Designing a minibinder against a histidine kinase

The target, a histidine kinase from the Terrabacteria group (possibly a single domain of it), has this sequence: MREISLHILDIAENAIRAGASRIGIEVEADRQADTLTVTVRDDGCGMPPEILAGVKDPFVTTRTERRVGLGLPLLAANCEATGGSLDVQSKPGGGTTVKAVFGLSHIDRPPMGALHETIRALAAGNEDRRITLRVRSEKGDFEFDSDTVKAALDGVPLSSPLVAEWLKEHLREGIAGALELD

The starting design is a 69-residue minibinder: MKMSKNMLERAIPLAEKFIENGGDIDSLSEEDQEYLYIFILIVKFDYPEEVEGMDMEEFLEFLEKKLKE

In silico complex, binder last:
């Protein structure tokens, strides 16, 4: 079973290939509605309607397979196994938004995995792009913005050893405090 | 704790040495200078209001308090 954080990484890497300068990741746990919602937005090149129509179908293939498709059919199936759903909105030049909803307490929901490491790796590996994370639940609300951190660090790379060590803990504690899953 | 115990345990001796040597940054190796510089930026990011305007002696006291928490 693929962890949700690895789905997020796959979607974000597709956004990078699509030329995104900004990738926004949102995770919301709603215990009253019993949902876990993951949204990934990018400002990349987007998809034409004919590609978008087949993006959740694992058997649709085209010669120009740059689709956000090989991971999306699996993600859609994982959402649906919990009573949730996957929505993908996209248009040429307008970026892409992937919204995955899971049943929060459902036994078949994939684990979140190491979201802090996914965000750290994305931010450190893509310093020319803005990576944002917002994690929300009734327990807390945590925000991370790679541009804010880079500005505060006066040009020190996010990959430098001390910064990487701190960023790992900063993300881990913030995500855990806001989300408190399982 | 926003800062790890390992980070504090490495930074505190460097701040102490800086103070003991009369604020002479060249008393630290280049590696230690870089570590202390980056560490201070991190602490200012995590605790901007608490550390505003501190001199190095006040900063050292702040770090020692955080290590005990």

The target site is mostly helical. It offers nonpolar side chains such as Val149, Ala152, Leu153, Leu162, Val163 and Trp166, along with the polar Glu165, Glu169, His170 and Glu173. A loop contributes Asp154 and Val156, and a strand contributes Phe142. The binder meets this surface mainly with its second helix, assisted by its first helix and N-terminal loop.

All structures and binding effects here are predicted by computation, and none comes from an experiment. Each step mutates one binder residue in the parent sequence, meaning the best design so far, and is compared with that parent.

1. What does Y35F do in the binder's second helix? Predicted affinity is about the same. Tyr35 rests against the target's Leu162, and phenylalanine keeps that contact, so the tyrosine hydroxyl appears to add little. The parent sequence stays as it is.

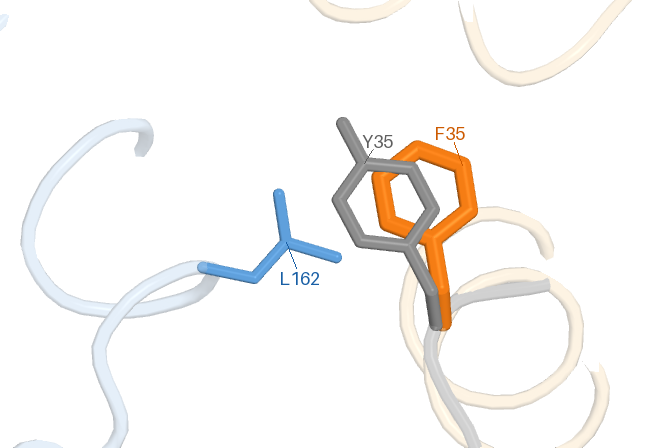
Y35F is shown beside the target's Leu162, with the old side chain in gray, the new one in orange and target residues in blue. Here and below, any dashes link polar atoms that lie close in one sampled model; a bond that most other predictions lack is treated as absent in the text.

2. How does L41F, further along that helix, fare? The variant is a poorer predicted binder and is dropped. Leu41 packs against the target's Leu153, whereas the phenylalanine variant has no reliable modelled placement on the target. A rigid ring may be too bulky for the space that leucine fills.

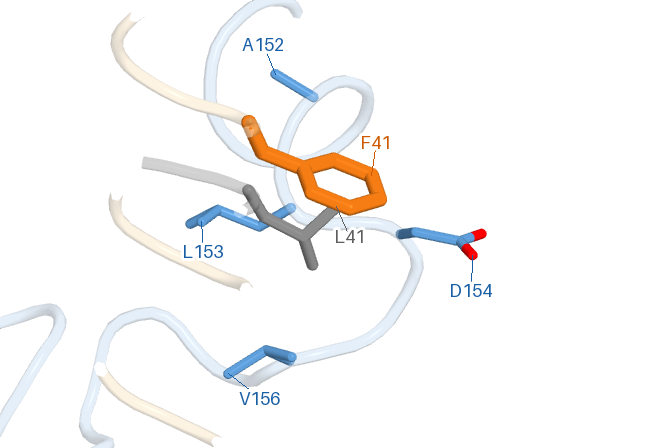
L41F is shown with the target's Ala152, Leu153, Asp154 and Val156.

3. What follows from I38V, also in the second helix? Predicted binding is essentially unchanged, so Ile38 stays. Both side chains touch the target's Val156 and Leu162. Valine is one carbon smaller but still branched and nonpolar, which seems sufficient here.

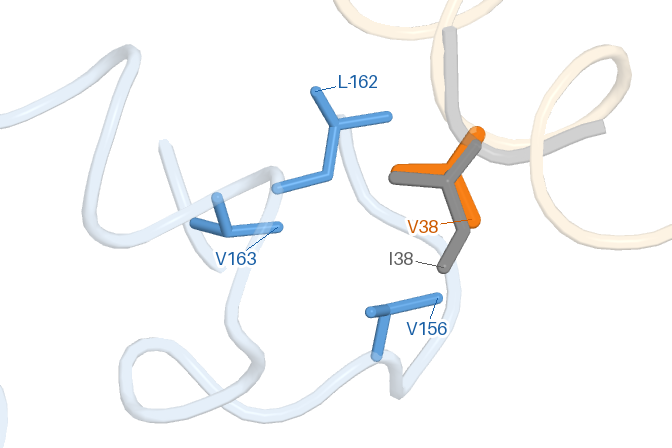
I38V is shown with the target's Val156, Leu162 and Val163.

4. And I38M at the same position? This design is predicted to bind more weakly and is set aside. The packing of Ile38 against the target's Val156 and Leu162 gives way to an uncertain binding arrangement. Since valine is tolerated, the position probably suits a compact, branched side chain better than a long, flexible one.

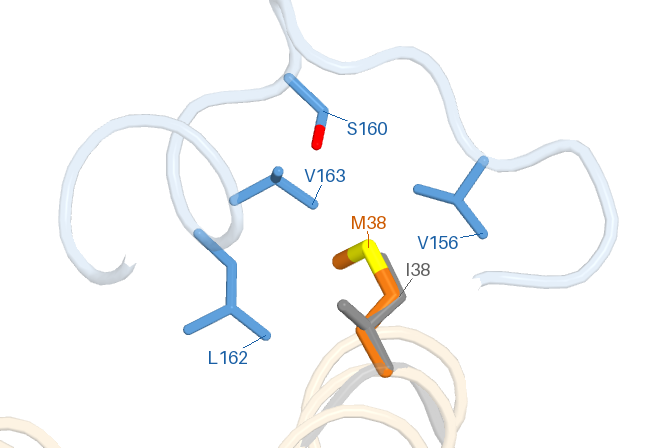
I38M is shown with the target's Val156, Ser160, Leu162 and Val163.

5. What is the effect of F45V, near the end of the second helix? Predicted affinity is lower, and Phe45 is retained. Its ring spans the target's Val149, Ala152 and Trp166, while the valine variant cannot be placed with confidence. Valine is likely too small to cover this broad nonpolar patch.

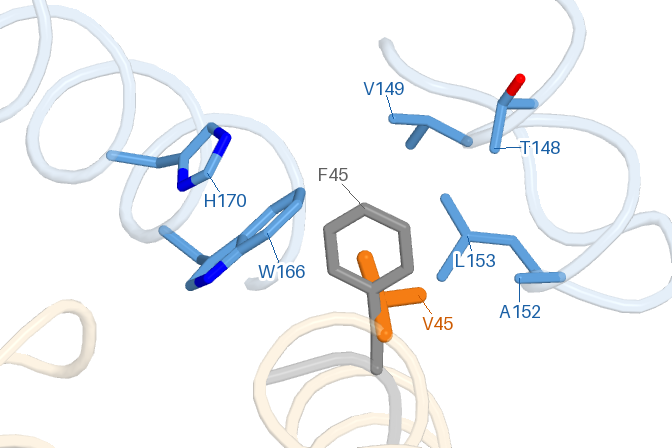
F45V is shown with the target's Thr148, Val149, Ala152, Leu153, Trp166 and His170.

6. What happens with I42D, one helical turn earlier? The result is a poorer predicted binder, which is not kept. Ile42 lies against the target's Leu162 and Trp166, and with aspartate no dependable complex emerges. Burying a charge among nonpolar groups is costly, a plausible reason for the loss.

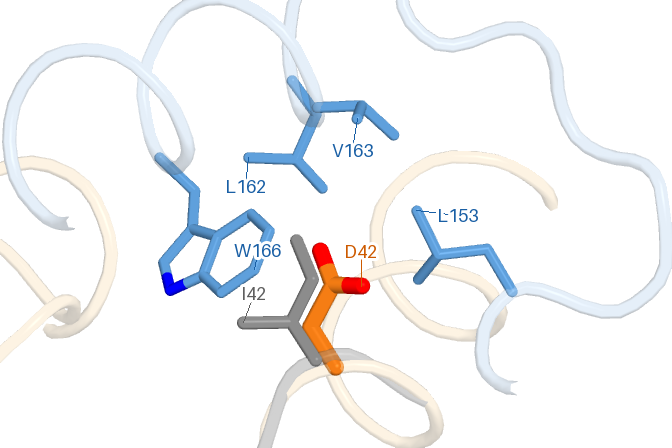
I42D, overlaid on the earlier design's pose, is shown with the target's Leu153, Leu162, Val163 and Trp166.

7. Does K2R in the N-terminal loop make a difference? Predicted affinity hardly moves, and Lys2 remains. Lysine only grazes the target's Trp166 and Glu173, and arginine only brushes Glu173. Exchanging positive side chains probably matters little when neither is firmly engaged.

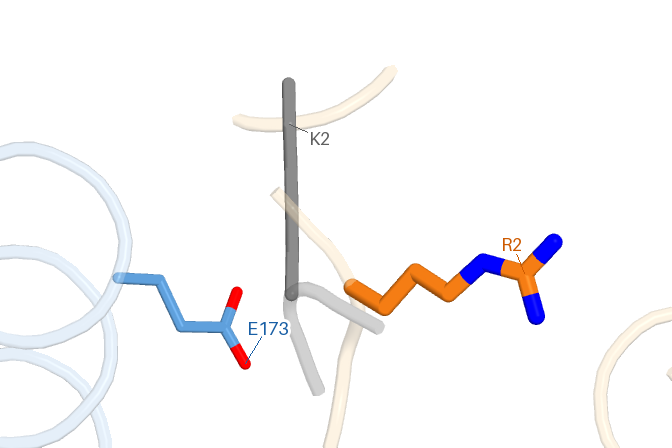
K2R is shown with the target's Glu173.

8. How does I42L compare with the parent sequence? The two are predicted to bind about equally well, so the parent stands. Leucine preserves the isoleucine's contacts with the target's Leu162 and Trp166 and also reaches Leu153. Taken with the aspartate result, this suggests that nonpolar character matters more here than exact branching.

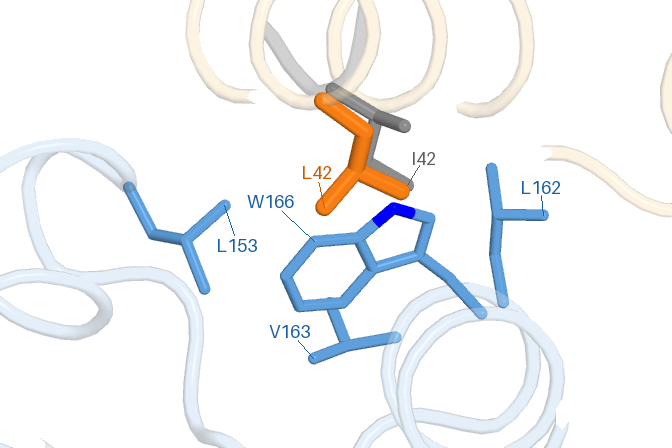
I42L is shown with the target's Leu153, Leu162, Val163 and Trp166.

9. What comes of S27A, in a binder loop? Predicted binding stays level, and the mutation is not adopted. Neither serine nor alanine makes a lasting contact with the target, so removing the hydroxyl has no evident bearing on the interface.

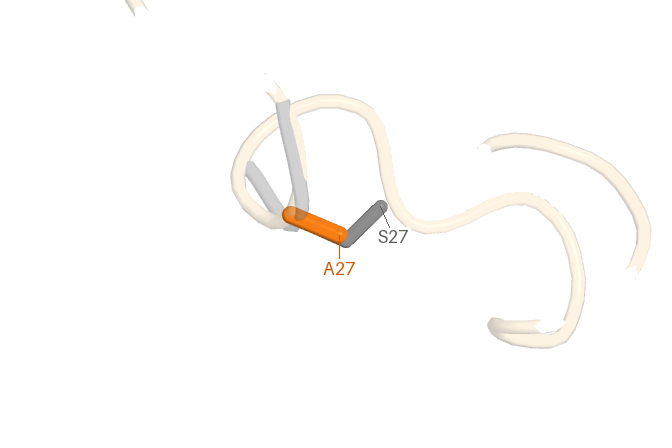
S27A is shown with no target residue near enough to draw.

10. What does Y35N do in the second helix? The variant is predicted to bind much more tightly and becomes the parent sequence. Asparagine touches the target's Leu162, as tyrosine does, so that contact alone does not explain the gain. Elsewhere, the binder's Arg10 forms a salt bridge with Glu165, and its Phe39 comes against Leu162. Meanwhile, the binder's Ser4 loses its hydrogen bond to Glu165, and its Ile42 leaves Leu162. Because phenylalanine at position 35 makes no difference, one reading is that replacing the bulky ring with a small polar group lets the binder settle differently.

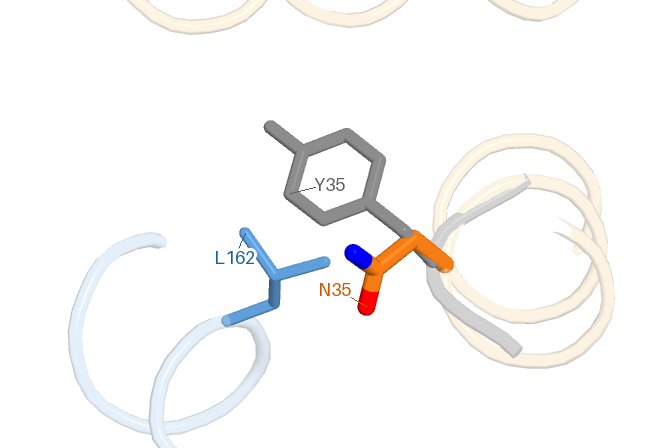
Y35N is shown with the target's Leu162.

11. With Asn35 in place, how does M7Y in the first helix fare? Predicted affinity is lower, so Met7 stays. Methionine packs against the target's Glu165 and Trp166, but tyrosine finds no steady contact, perhaps because its stiff ring cannot follow the same path. A hydrogen bond from the backbone of the binder's Met1 to the target's Glu173 also disappears.

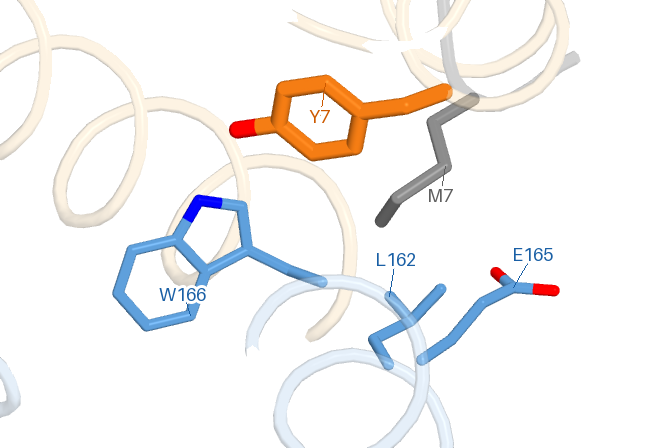
M7Y is shown with the target's Leu162, Glu165 and Trp166.

12. What does S27A do in this newer parent sequence? Once again, predicted binding is about the same, and Ser27 is kept. With either side chain, this loop position still has no consistent contact with the target.

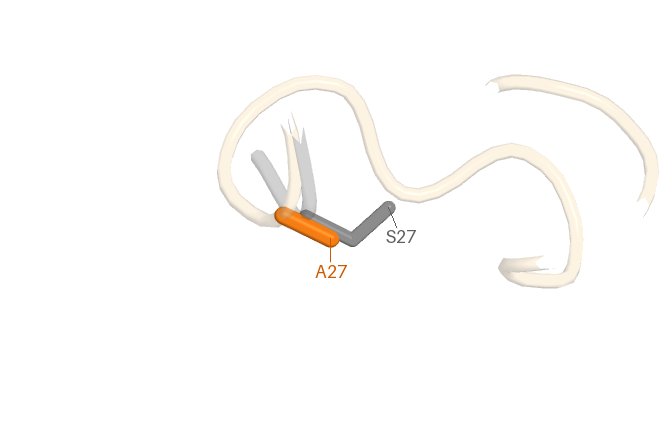
S27A is shown in the newer parent, with no target residue close enough to include.

13. What about F45L in the second helix? This variant is a poorer predicted binder and is discarded. Leucine reaches the same target residues as phenylalanine, namely Val149, Ala152 and Trp166, though the Met1 backbone bond to Glu173 is lost. Touching the same partners need not mean covering them equally well. With valine also unfavorable, the broad aromatic ring appears to matter.

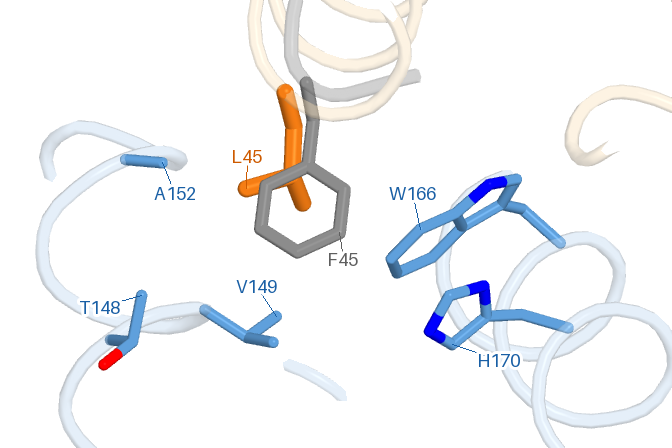
F45L is shown with the target's Thr148, Val149, Ala152, Trp166 and His170.

14. How does M7R affect the design? Predicted affinity is comparable to the parent's, and Met7 again remains. Arginine keeps the methionine's packing on the target's Trp166 and forms salt bridges with Glu165 and Glu169, while the Met1 backbone bond to Glu173 is lost. Exposed salt bridges often bring little net benefit, because water already satisfies the charges. Arginine's long, flexible stem may stand in for methionine in a way that tyrosine cannot.

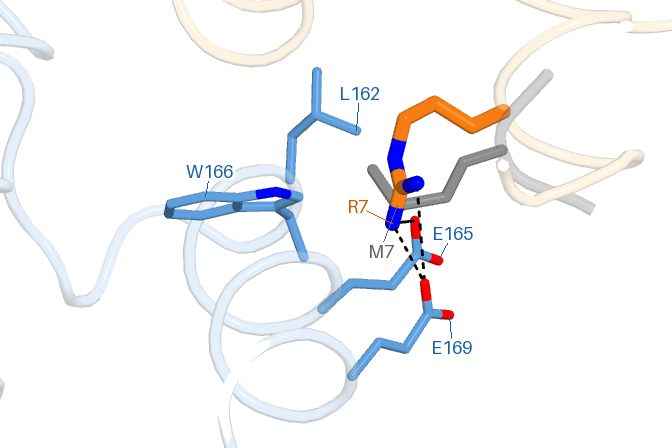
M7R is shown with the target's Leu162, Glu165, Trp166 and Glu169.

15. What results from D46Y, at the end of the second helix? The design is a far better predicted binder and becomes the parent sequence. Asp46 hydrogen-bonds to the target's Trp166. Tyrosine also does so, adds a hydrogen bond to His170, and packs against both rings, a combination that probably drives the gain. The binder's N-terminal region changes partners too: Met1 packs against the target's Gly174, and Ser4 and Asn6 hydrogen-bond to Glu169. The Met1 backbone bond to Glu173 is lost here as well, so it seems dispensable.

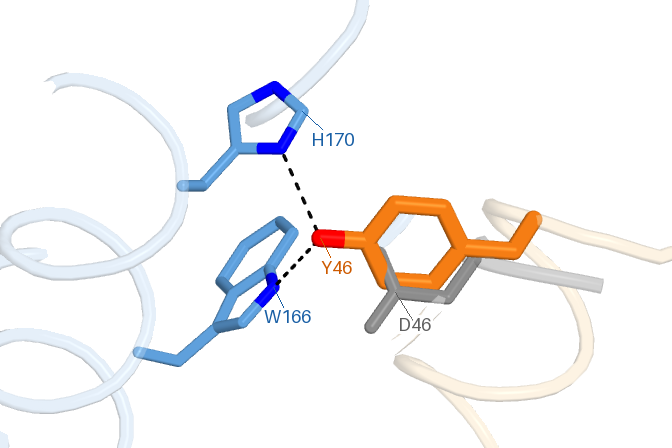
D46Y is shown with the target's Trp166 and His170.

16. What does Y37L in the second helix do to this parent? Predicted binding shows no clear change, and Tyr37 is retained. Tyrosine hydrogen-bonds to the target's Asp154 and touches Val156, whereas leucine holds no steady contact. The binder's Leu41 also loses touch with Asp154. These interactions with the target's loop apparently contribute little overall.

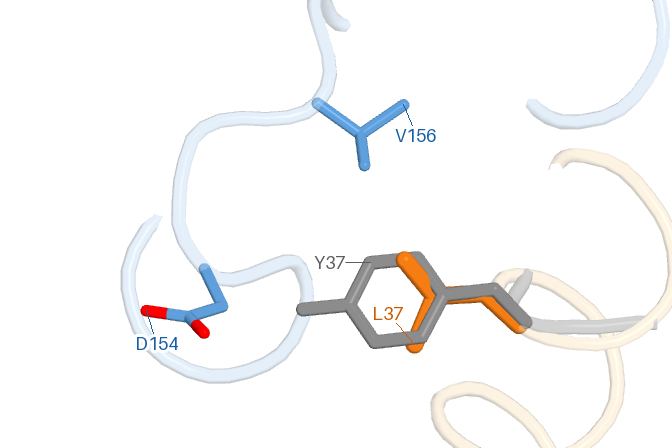
Y37L is shown with the target's Asp154 and Val156.

The best design carries Y35N and D46Y. It is predicted to bind much more tightly than the starting design, and its interface is modelled with confidence.

Its sequence is: MKMSKNMLERAIPLAEKFIENGGDIDSLSEEDQENLYIFILIVKFYYPEEVEGMDMEEFLEFLEKKLKE

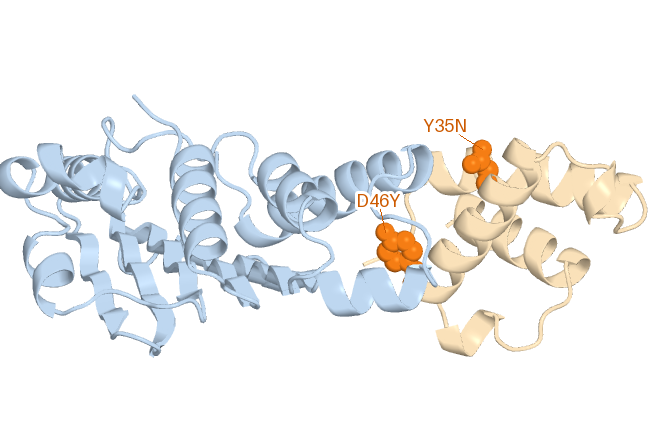
The final complex shows the target in pale blue and the binder in pale orange, with side chains that differ from the start as orange spheres.

For this target, the predictions favor a nonpolar face on the binder's second helix, fitted closely to the surface from Val149 to Trp166. That means compact, branched isoleucine or valine at binder position 38, leucine at 41, isoleucine or leucine at 42, and phenylalanine at 45. They also favor small, polar asparagine over an aromatic ring at 35, and tyrosine at 46, where it can both pack and hydrogen-bond against the target's Trp166 and His170.

On the first helix, position 7 suits a long, flexible side chain, either methionine or arginine, while neighboring polar residues meet the target's Glu165 and Glu169. Positions 2, 27 and 37 tolerate the substitutions tried. The predictions argue against phenylalanine at 41, tyrosine at 7, methionine at 38, a negative charge at 42, and smaller aliphatic side chains at 45.